# Designing an antibody Fv against ribonuclease VapC

An asparagine in a loop of the ribonuclease VapC sits among the light-chain loops of the starting antibody, held by backbone hydrogen bonds. Nearby, the heavy chain covers a largely hydrophobic helical patch with a charged edge. All structures and outcomes here are computed predictions, untested by experiment.

Target sequence: MILADTSIWIDHFRVTNLAVVRAIRERTLVIHPYVIGELALGSLKSRDQTIARLSRFHHLPKVPHDDILKMIETLSLYGRGLGYVDVHLLASCIATANCKLLTRDRRLRETAEQLGIAV

Starting Fv: VH: QVQLVQSGAEVKKPGASVKVSCRASGYNIIFYGMSWVRQAPGQGLEWMGWILNLIRFTDYSQKLQGRVTMTTDTSTNTVYMELRTLQSDDTAVYYCARLKKPITSPDGDYGLDVWGQGTTVTVSS VL: DVVMTQSPLSLPVTLGQPASISCRSSQSLVLSDGDTMLNWFQQGPGQSPRRLIYKASNRASGVPDRFSGSGSGTDFTLKISRVEAEDVGVYYCMQSYQYPFTFGGGTKVEIK

Here is the predicted structure of the unmutated complex.
């Protein structure tokens, strides 16, 4: 399964992202609820239709906030330029069988590589 | 040596609860998952759920949702499985099994590689 | 959920002869990197399961080379090239492609 972060979706909306298209065609693309939330803060064309289409992808489970804080301390994720949502994506990938994270953010990709979950 | 040692056999009445322990030695449970699998007499293996100890994430089988709880105690390197509201068809051998994750499995082996000895739970009226 | 179907349910075997067990999944178990997430376990009489095969064809540590796994996609086979007395028990396939991990119904191997 492939989880695309917000940066990948923003690029895909501007210019078709071939990795996203491939994952859709192979039926391996999943979405995180917080990625939908971040995209919903932007200016979306055909807003209701776009959110509805995103919501039809398989959703990864959310990890509780206190467990995210524990993960940050245990793995020393602080001070790396990661956002809070980034850590949620990492955690939800780890909690999902055979899930990889696709991102354009260098810092998030490097952390995902260290965890063995980068695309 | 990596080992999983489970608590002893239990005899329970319908409506009671059982809590089975699974103590790990030879590795740190924080970096692995733990699955629980049960086997009724003469039956096959049934996956009950798992816990990812790093983030305390749990995922339970739909059949058992609401009746099962899995917890960890990292200070004793132990995972617990509690099954509530026991019925006679919960009579089974309960196994813990270590779940490998990508960070602990560079060769892509993400399966149930080490099993406990099993805990017999008998539910009789 | 991914449904795993094994055949046969019971397999009487002769010592020293080959044996073959089939497993089918309700969907492909192949990851985008090409790995096939199928496992085989053996459970001897009164014993815990032990893992024989992971990723369809890789033998787990300490498993004799008379055991081999093959298959890709949805159809899988466990073979024992020369059955020994210690090979009796119930064999299970399990998919590790997605949660919940699901088992086949088992194949009981017994000496005739």
């Amino acid at each position: 399964m492939i989880l695309a972060d917000t940066s990948i979706w923003i690029d895909h909306f501007r210019v078709t992202n071939l990795a996203v298209v491939r994952a859709i065609r192979e039926r391996t693309l999943v979405i995180h609820p917080y990625v939908i939330g971040e995209l919903a803060l932007g200016s979306l064309k055909s807003r209701d239709q776009t959110i509805a289409r995103l919501s039809r992808f398989h959703h990864l489970p959310k990890v509780p906030h206190d467990d995210i804080l524990k993960m940050i301390e245990t793995l020393s994720l602080y001070g790396r330029g990661l956002g809070y949502v980034d850590v949620h994506l990492l955690a939800s990938c780890i909690a999902t069988a055979n899930c990889k994270l696709l991102t354009r953010d260098r810092r998030l990709r490097e952390t995902a590589e260290q965890l063995g979950i980068a695309v | 040596q990596v080992q999983l040692v489970q608590s002893g056999a239990e005899v329970k009445k319908p409506g009671a609860s059982v809590k089975v322990s699974c103590r790990a030695s030879g590795y740190n449970i924080i970096f692995y998952g733990m699955s629980w699998v049960r086997q009724a007499p003469g039956q096959g293996l049934e996956w009950m759920g798992w816990i990812l100890n790093l983030i305390r994430f749990t995922d339970y089988s739909q059949k058992l949702q609401g009746r099962v709880t899995m917890t960890t105690d990292t200070s004793t390197n132990t995972v617990y499985m509690e099954l509530r509201t026991l019925q006679s068809d919960d009579t089974a051998v309960y196994y813990c099994a270590r779940l490998k994750k990508p960070i602990t499995s560079p060769d892509g082996d993400y399966g149930l590689d080490v099993w406990g000895q099993g805990t017999t739970v008998t539910v009789s009226s | 959920d991914v449904v795993m179907t094994q055949s046969p349910l019971s397999l009487p075997v002769t010592l020293g002869q080959p044996a073959s067990i089939s497993c089918r999944s309700s969907q492909s178990l192949v990851l985008s990197d090409g790995d096939t997430m199928l496992n085989w376990f053996q459970q001897g009489p009164g014993q815990s399961p032990r893992r024989l095969i992971y990723k369809a064809s890789n033998r787990a540590s300490g498993v004799p080379d008379r055991f081999s796994g093959s298959g890709s996609g949805t159809d899988f086979t466990l073979k024992i090239s020369r059955v020994e007395a210690e090979d009796v028990g119930v064999y299970y396939c399990m998919q590790s492609y997605q949660y919940p991990f699901t088992f086949g119904g088992g194949t009981k191997v017994e000496i005739k």

HC and LC mark the antibody's heavy and light chains, each numbered sequentially rather than by an antibody scheme. Residues without either label belong to the target. Each variant is built on and compared with the reference, the best design so far.

## 1. HC Asn53Arg, LC Leu31Glu, LC Ser96Thr and LC Tyr99Arg

These four mutations together probably bring a large loss in predicted affinity. In the reference, LC Leu31 rests against Asn98, LC Ser96 hydrogen-bonds to it through the backbone, and LC Tyr99 covers Ala97. HC Asn53 has no lasting contact.

The variant cannot be placed reliably, so its contacts are unknown. Putting charges in place of two packing side chains may be costly, but no mutation can be singled out.

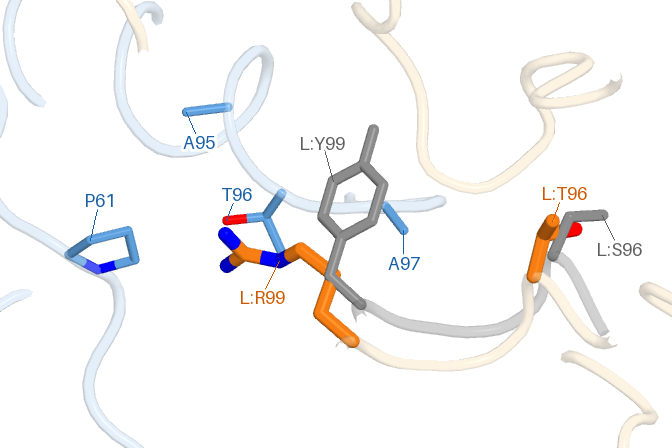
LC Tyr99Arg and LC Ser96Thr laid onto the earlier pose near Pro61, Ala95, Thr96 and Ala97, with old side chains gray, new ones orange and target residues blue. Only one of the repeated predictions is pictured each time, with dashes for its possible hydrogen bonds; the text follows the consensus of the predictions, so the two can differ.

## 2. HC Phe57Tyr, HC Ile103Leu, LC Ser32Ile and LC Phe101Ile

The modelled interaction of this variant loses strength against the reference. Beforehand, HC Phe57 lies against Pro61 and Ala95, and HC Ile103 against Leu115. LC Ser32 only grazes Ile2 and Glu26, as LC Phe101 does Ala97.

Again no dependable pose emerges. An added hydroxyl or a shifted branch could upset close hydrophobic packing, though the cause remains open.

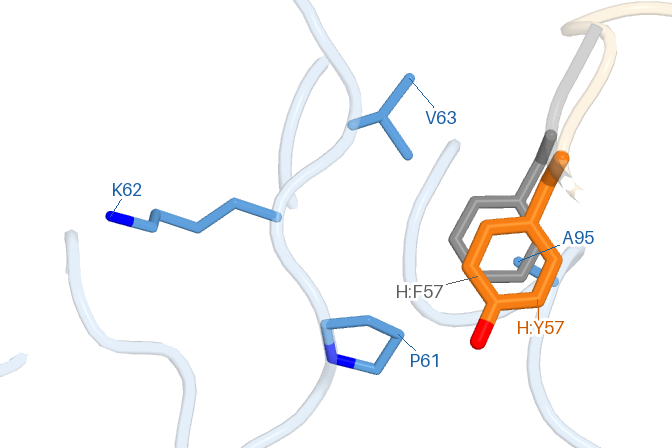
HC Phe57Tyr with Pro61, Lys62, Val63 and Ala95.

## 3. HC Gly108Asn

With HC Gly108Asn, the complex is predicted to be more stable. The glycine, in CDR-H3, makes no steady contact, whereas the asparagine hydrogen-bonds to Lys100 on a target strand. An amide is a natural partner for a lysine's ammonium group.

Other contacts of the loop shift too. HC Tyr110 gains contact with Asn98, while HC Lys101 loses its bond to the Ile94 backbone and HC Pro102 leaves Gly116. The benefit may come from the new bond or from this resettling. The variant becomes the reference.

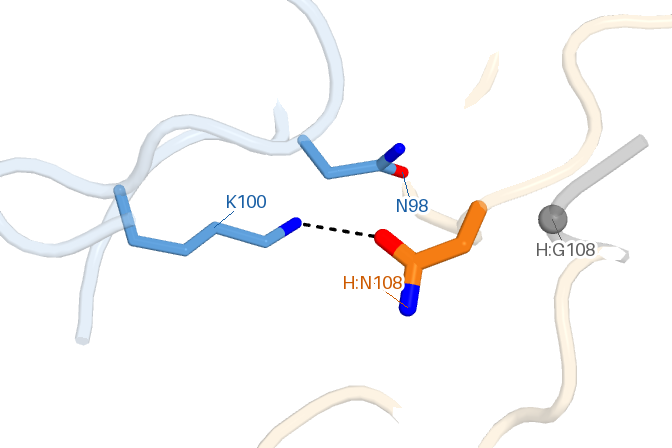
HC Gly108Asn with Asn98 and Lys100.

## 4. HC Asn53Asp, HC Lys100Ala, HC Pro102Asp and HC Tyr110Asn

This variant's computed affinity is much higher than that of the reference. HC position 53, previously without a steady partner, now makes a salt bridge and a backbone hydrogen bond with Lys70. HC Tyr110 had lain against Ala97 and Asn98 and bonded to the latter's backbone; the smaller HC Asn110 gives up the packing but still hydrogen-bonds to Asn98. HC positions 100 and 102 have no steady contact before or after.

Elsewhere, HC Ile55 gains Ala95, while HC Leu52 loses its packing with Ile94 and HC Leu54 with Met71. Pairing an acid with Lys70 is a plausible source of the gain, but it is not tested alone. All four mutations carry forward.

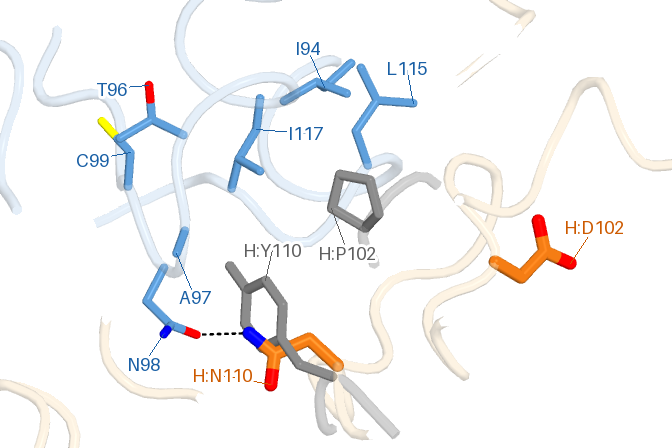
HC Tyr110Asn and HC Pro102Asp with Ile94, Ala97, Asn98 and Leu115 among the target residues.

## 5. HC Ile30Leu and LC Tyr99Glu

The predicted verdict on this pair is that it strongly destabilizes binding. HC position 30 goes from brushing Thr74 to resting against it. LC Tyr99 spans Thr96 and Ala97, whereas the glutamate reaches only Ala97.

New contacts from HC Leu54 to Met71 and from LC Phe101 to Ala97 do not make up the difference. A carboxylate is probably a poor substitute for a ring over an alanine methyl group, although the HC mutation may contribute.

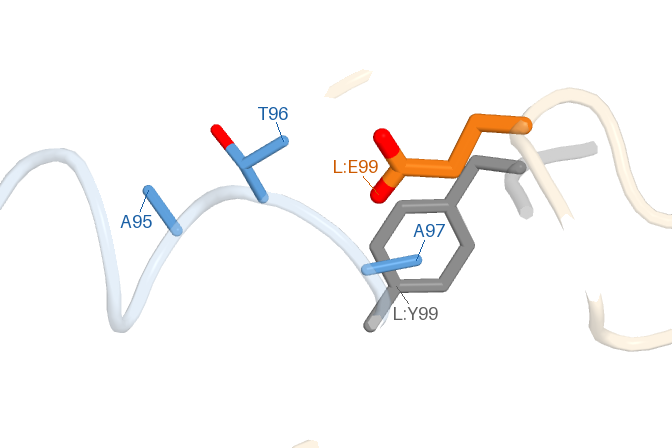
LC Tyr99Glu with Ala95, Thr96 and Ala97.

## 6. HC Leu99Gln and HC Thr104Lys

Together these mutations probably give a gain in predicted affinity. HC position 99 has no steady target contact in either form. HC Thr104 only skims Leu75, Gln114 and Leu115, while the lysine settles against Leu75, presumably using its long hydrocarbon stem.

HC Ile55 also gains Ile94, and HC Arg56 loses its salt bridge to Asp67. Better hydrophobic coverage may outweigh that loss, but the two mutations cannot be separated. Both enter the reference.

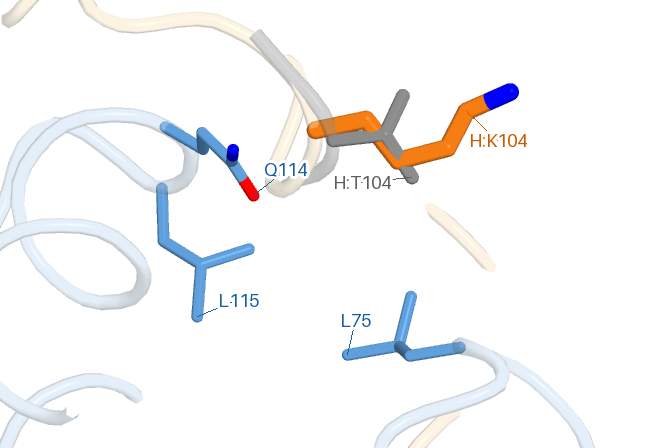
HC Thr104Lys with Leu75, Gln114 and Leu115.

## 7. HC Leu54Asp and HC Ile103Leu

The interaction made by this variant is modelled as far weaker than the reference's. In the reference, HC Leu54 sits on Thr74 and Leu75, and HC Ile103 now sits on Ile94.

The variant has no trustworthy pose. Burying an aspartate against Leu75 would cost it its water without supplying a countercharge. However, HC Ile103Leu also appears in variant 2 and cannot be assumed harmless.

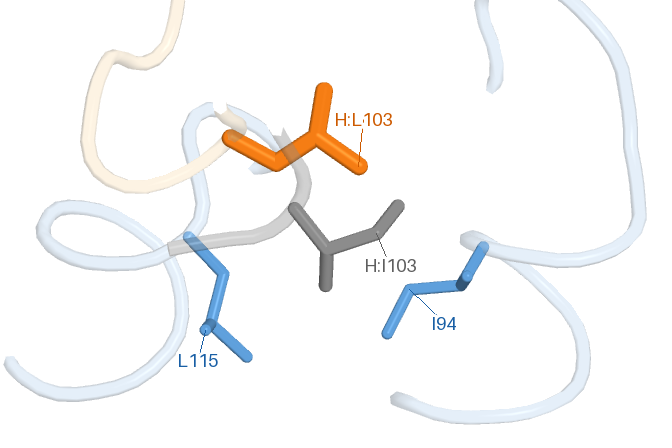
HC Ile103Leu laid onto the earlier pose, with Ile94 and Leu115.

## 8. HC Leu54Lys

Given HC Leu54Lys alone, the complex is expected to be much less stable. The leucine's contact with Thr74 and Leu75 gives way to a model with no reliable placement.

This isolates HC position 54. Since variants with either charge here fare badly, the likely need is for a nonpolar side chain. Lysine is accepted beside Leu75 at HC position 104, perhaps because its charged tip can reach solvent from there.

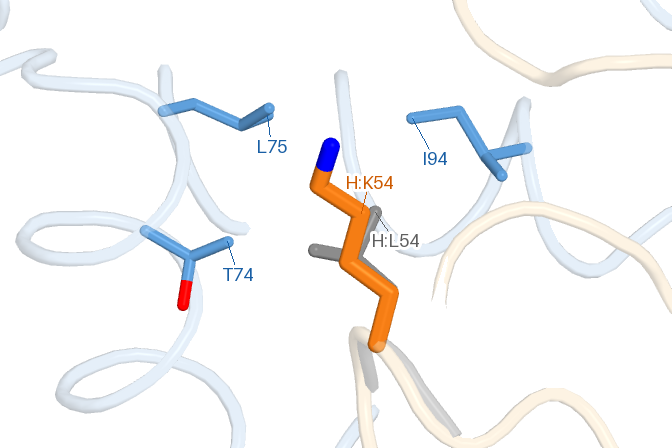
HC Leu54Lys with Thr74, Leu75 and Ile94.

## 9. HC Leu52Ile and LC Tyr97Trp

This variant's predicted affinity is about the same as the reference's. HC position 52 loses what is only a faint touch on Ile94. LC Trp97 keeps the tyrosine's backbone hydrogen bond to Asn98, which suggests that this contact tolerates a different ring. Neither mutation is kept.

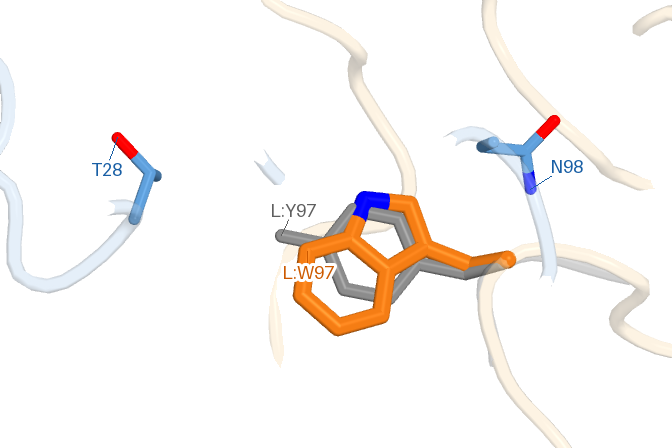
LC Tyr97Trp with Thr28 and Asn98.

## 10. HC Asp53Glu, HC Asn110Tyr, LC Met37Gln and LC Phe101Val

This set is computed to be strongly destabilizing for binding. HC Glu53 preserves the salt bridge to Lys70, but the other three positions lose touch with the target. Gone are the HC Asn110 hydrogen bond to Asn98, the LC Met37 packing with that residue, and the light LC Phe101 contact with Ala97. The restored HC Tyr110 does not recover its earlier contacts.

HC Ile55 also leaves Ile94. New links from HC Asn108 to the Gly116 backbone and from LC Asp33 to Lys100 fail to compensate. A loosened hold on the Asn98 loop is a reasonable, unproven explanation.

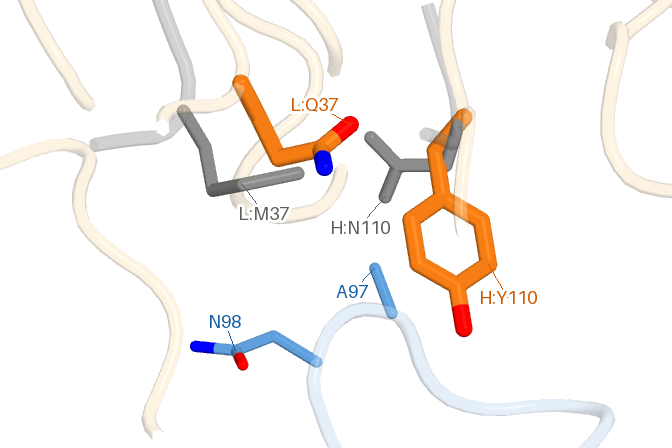
HC Asn110Tyr and LC Met37Gln with Ala97 and Asn98.

## 11. HC Arg56Asp

The likely result of HC Arg56Asp is a loss in predicted affinity. The arginine lies against Asp67, though close to the like charge of Lys70. The aspartate loses that packing and puts its own negative charge near Asp67, with no salt bridge to Lys70.

HC Asn108 gains contact with Gly116, and HC Ile55 loses Ile94. The result suggests that suiting Asp67 matters more at this position than avoiding Lys70.

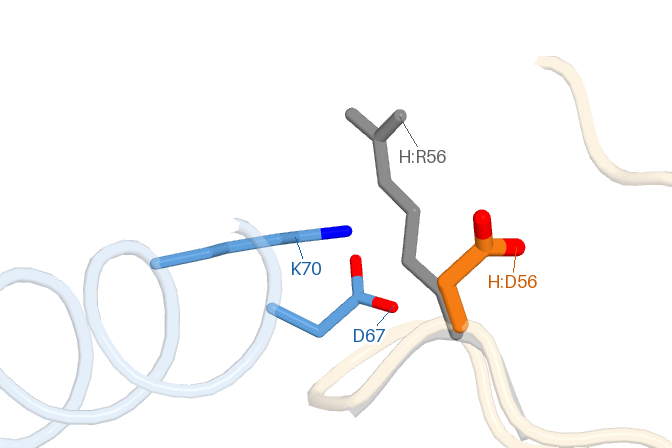
HC Arg56Asp with Asp67 and Lys70.

## 12. HC Arg56Tyr and LC Ser96Gln

The modelled interaction of this double variant loses a great deal of strength. Locally it looks sound: HC Tyr56 lies against Asp67 and Lys70 and hydrogen-bonds to the lysine, while LC Gln96 retains the backbone bond to Asn98.

Elsewhere, HC Asn110 loses its bond to Asn98 and HC Ile55 leaves Ile94. The bulkier glutamine may disturb the surroundings of Asn98, or the arginine's charge may be missed. The contacts do not settle which.

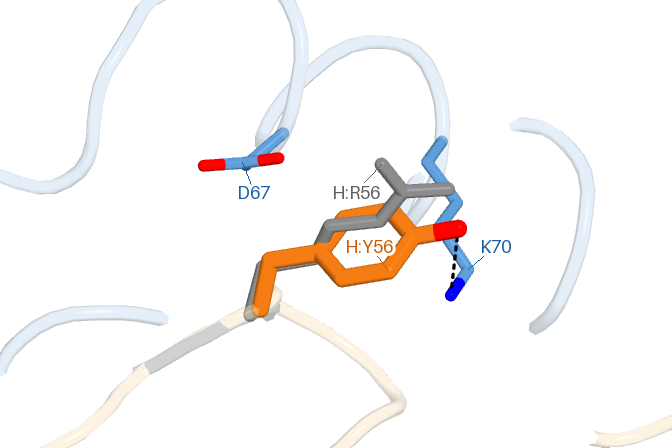
HC Arg56Tyr with Asp67 and Lys70.

## 13. LC Ser32Thr

With LC Ser32Thr, the complex is predicted to be about as stable as before. The serine grazes Ile2, and the threonine grazes Ile2 and Glu26, so the extra methyl seems to matter little at this rim.

HC Arg56 regains its salt bridge to Asp67 as HC Ile55 loses Ile94, so losing the latter contact need not mean a weaker design. The reference is unchanged.

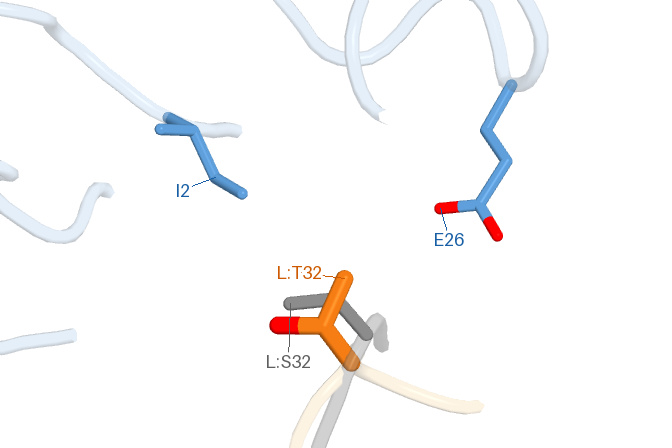
LC Ser32Thr with Ile2 and Glu26.

## 14. LC Tyr99Leu

The computed affinity of the LC Tyr99Leu variant is lower than the reference's. Both side chains contact Ala97, and the changes at HC Arg56 and HC Ile55 match those of neutral variant 13, so the contacts alone do not explain the drop.

Variants with arginine, glutamate and leucine here all fall behind, though only leucine is tested alone. The broad, flat ring may fit this loop in a way that hydrophobicity alone cannot.

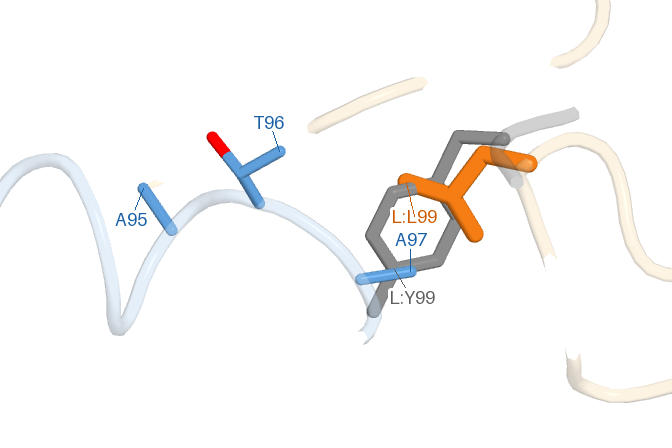
LC Tyr99Leu with Ala95, Thr96 and Ala97.

## The best design

Variant 6 is the best overall, with a confidently modelled interface and much stronger predicted binding than the start. It carries HC Asn53Asp, Leu99Gln, Lys100Ala, Pro102Asp, Thr104Lys, Gly108Asn and Tyr110Asn, with the light chain unchanged.

Final Fv: VH: QVQLVQSGAEVKKPGASVKVSCRASGYNIIFYGMSWVRQAPGQGLEWMGWILDLIRFTDYSQKLQGRVTMTTDTSTNTVYMELRTLQSDDTAVYYCARQAKDIKSPDNDNGLDVWGQGTTVTVSS VL: DVVMTQSPLSLPVTLGQPASISCRSSQSLVLSDGDTMLNWFQQGPGQSPRRLIYKASNRASGVPDRFSGSGSGTDFTLKISRVEAEDVGVYYCMQSYQYPFTFGGGTKVEIK

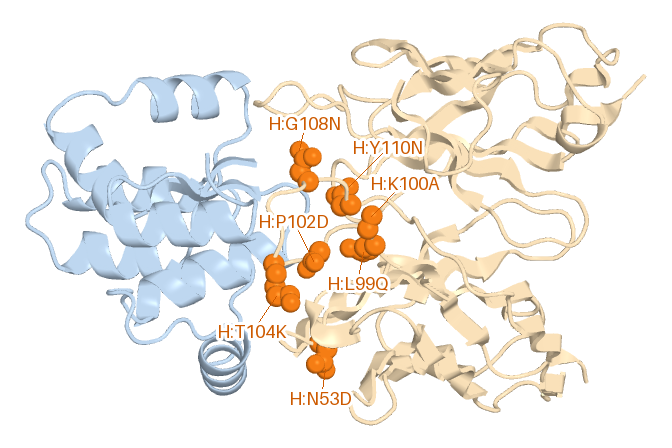
The whole final complex, with the target pale blue, the binder pale orange and side chains that differ from the start as orange spheres.

## What the target wants

The predictions favor hydrophobic cover for the helical patch. HC Leu54, the clearest requirement, joins HC Phe31 on Thr74 and Leu75, with HC Lys104 also against Leu75. HC Ile55 spans Val63, Met71, Ile94 and Ala95, supported by HC Trp50, Phe57 and Ile103.

At the charged edge, they favor an acid at HC position 53 facing Lys70 and arginine at HC position 56 beside Asp67. Around Asn98, the favored arrangement combines hydrogen bonds from HC Asn110 and the backbone of LC positions 96 and 97 with packing from LC Leu31 and Met37, while LC Tyr99 covers Ala97. Asparagine is preferred to glycine at HC position 108, although its bond to Lys100 does not persist in the final model.

The predictions argue against charge at HC position 54, an acid at HC position 56, replacing the ring at LC position 99, and stripping contacts from Asn98.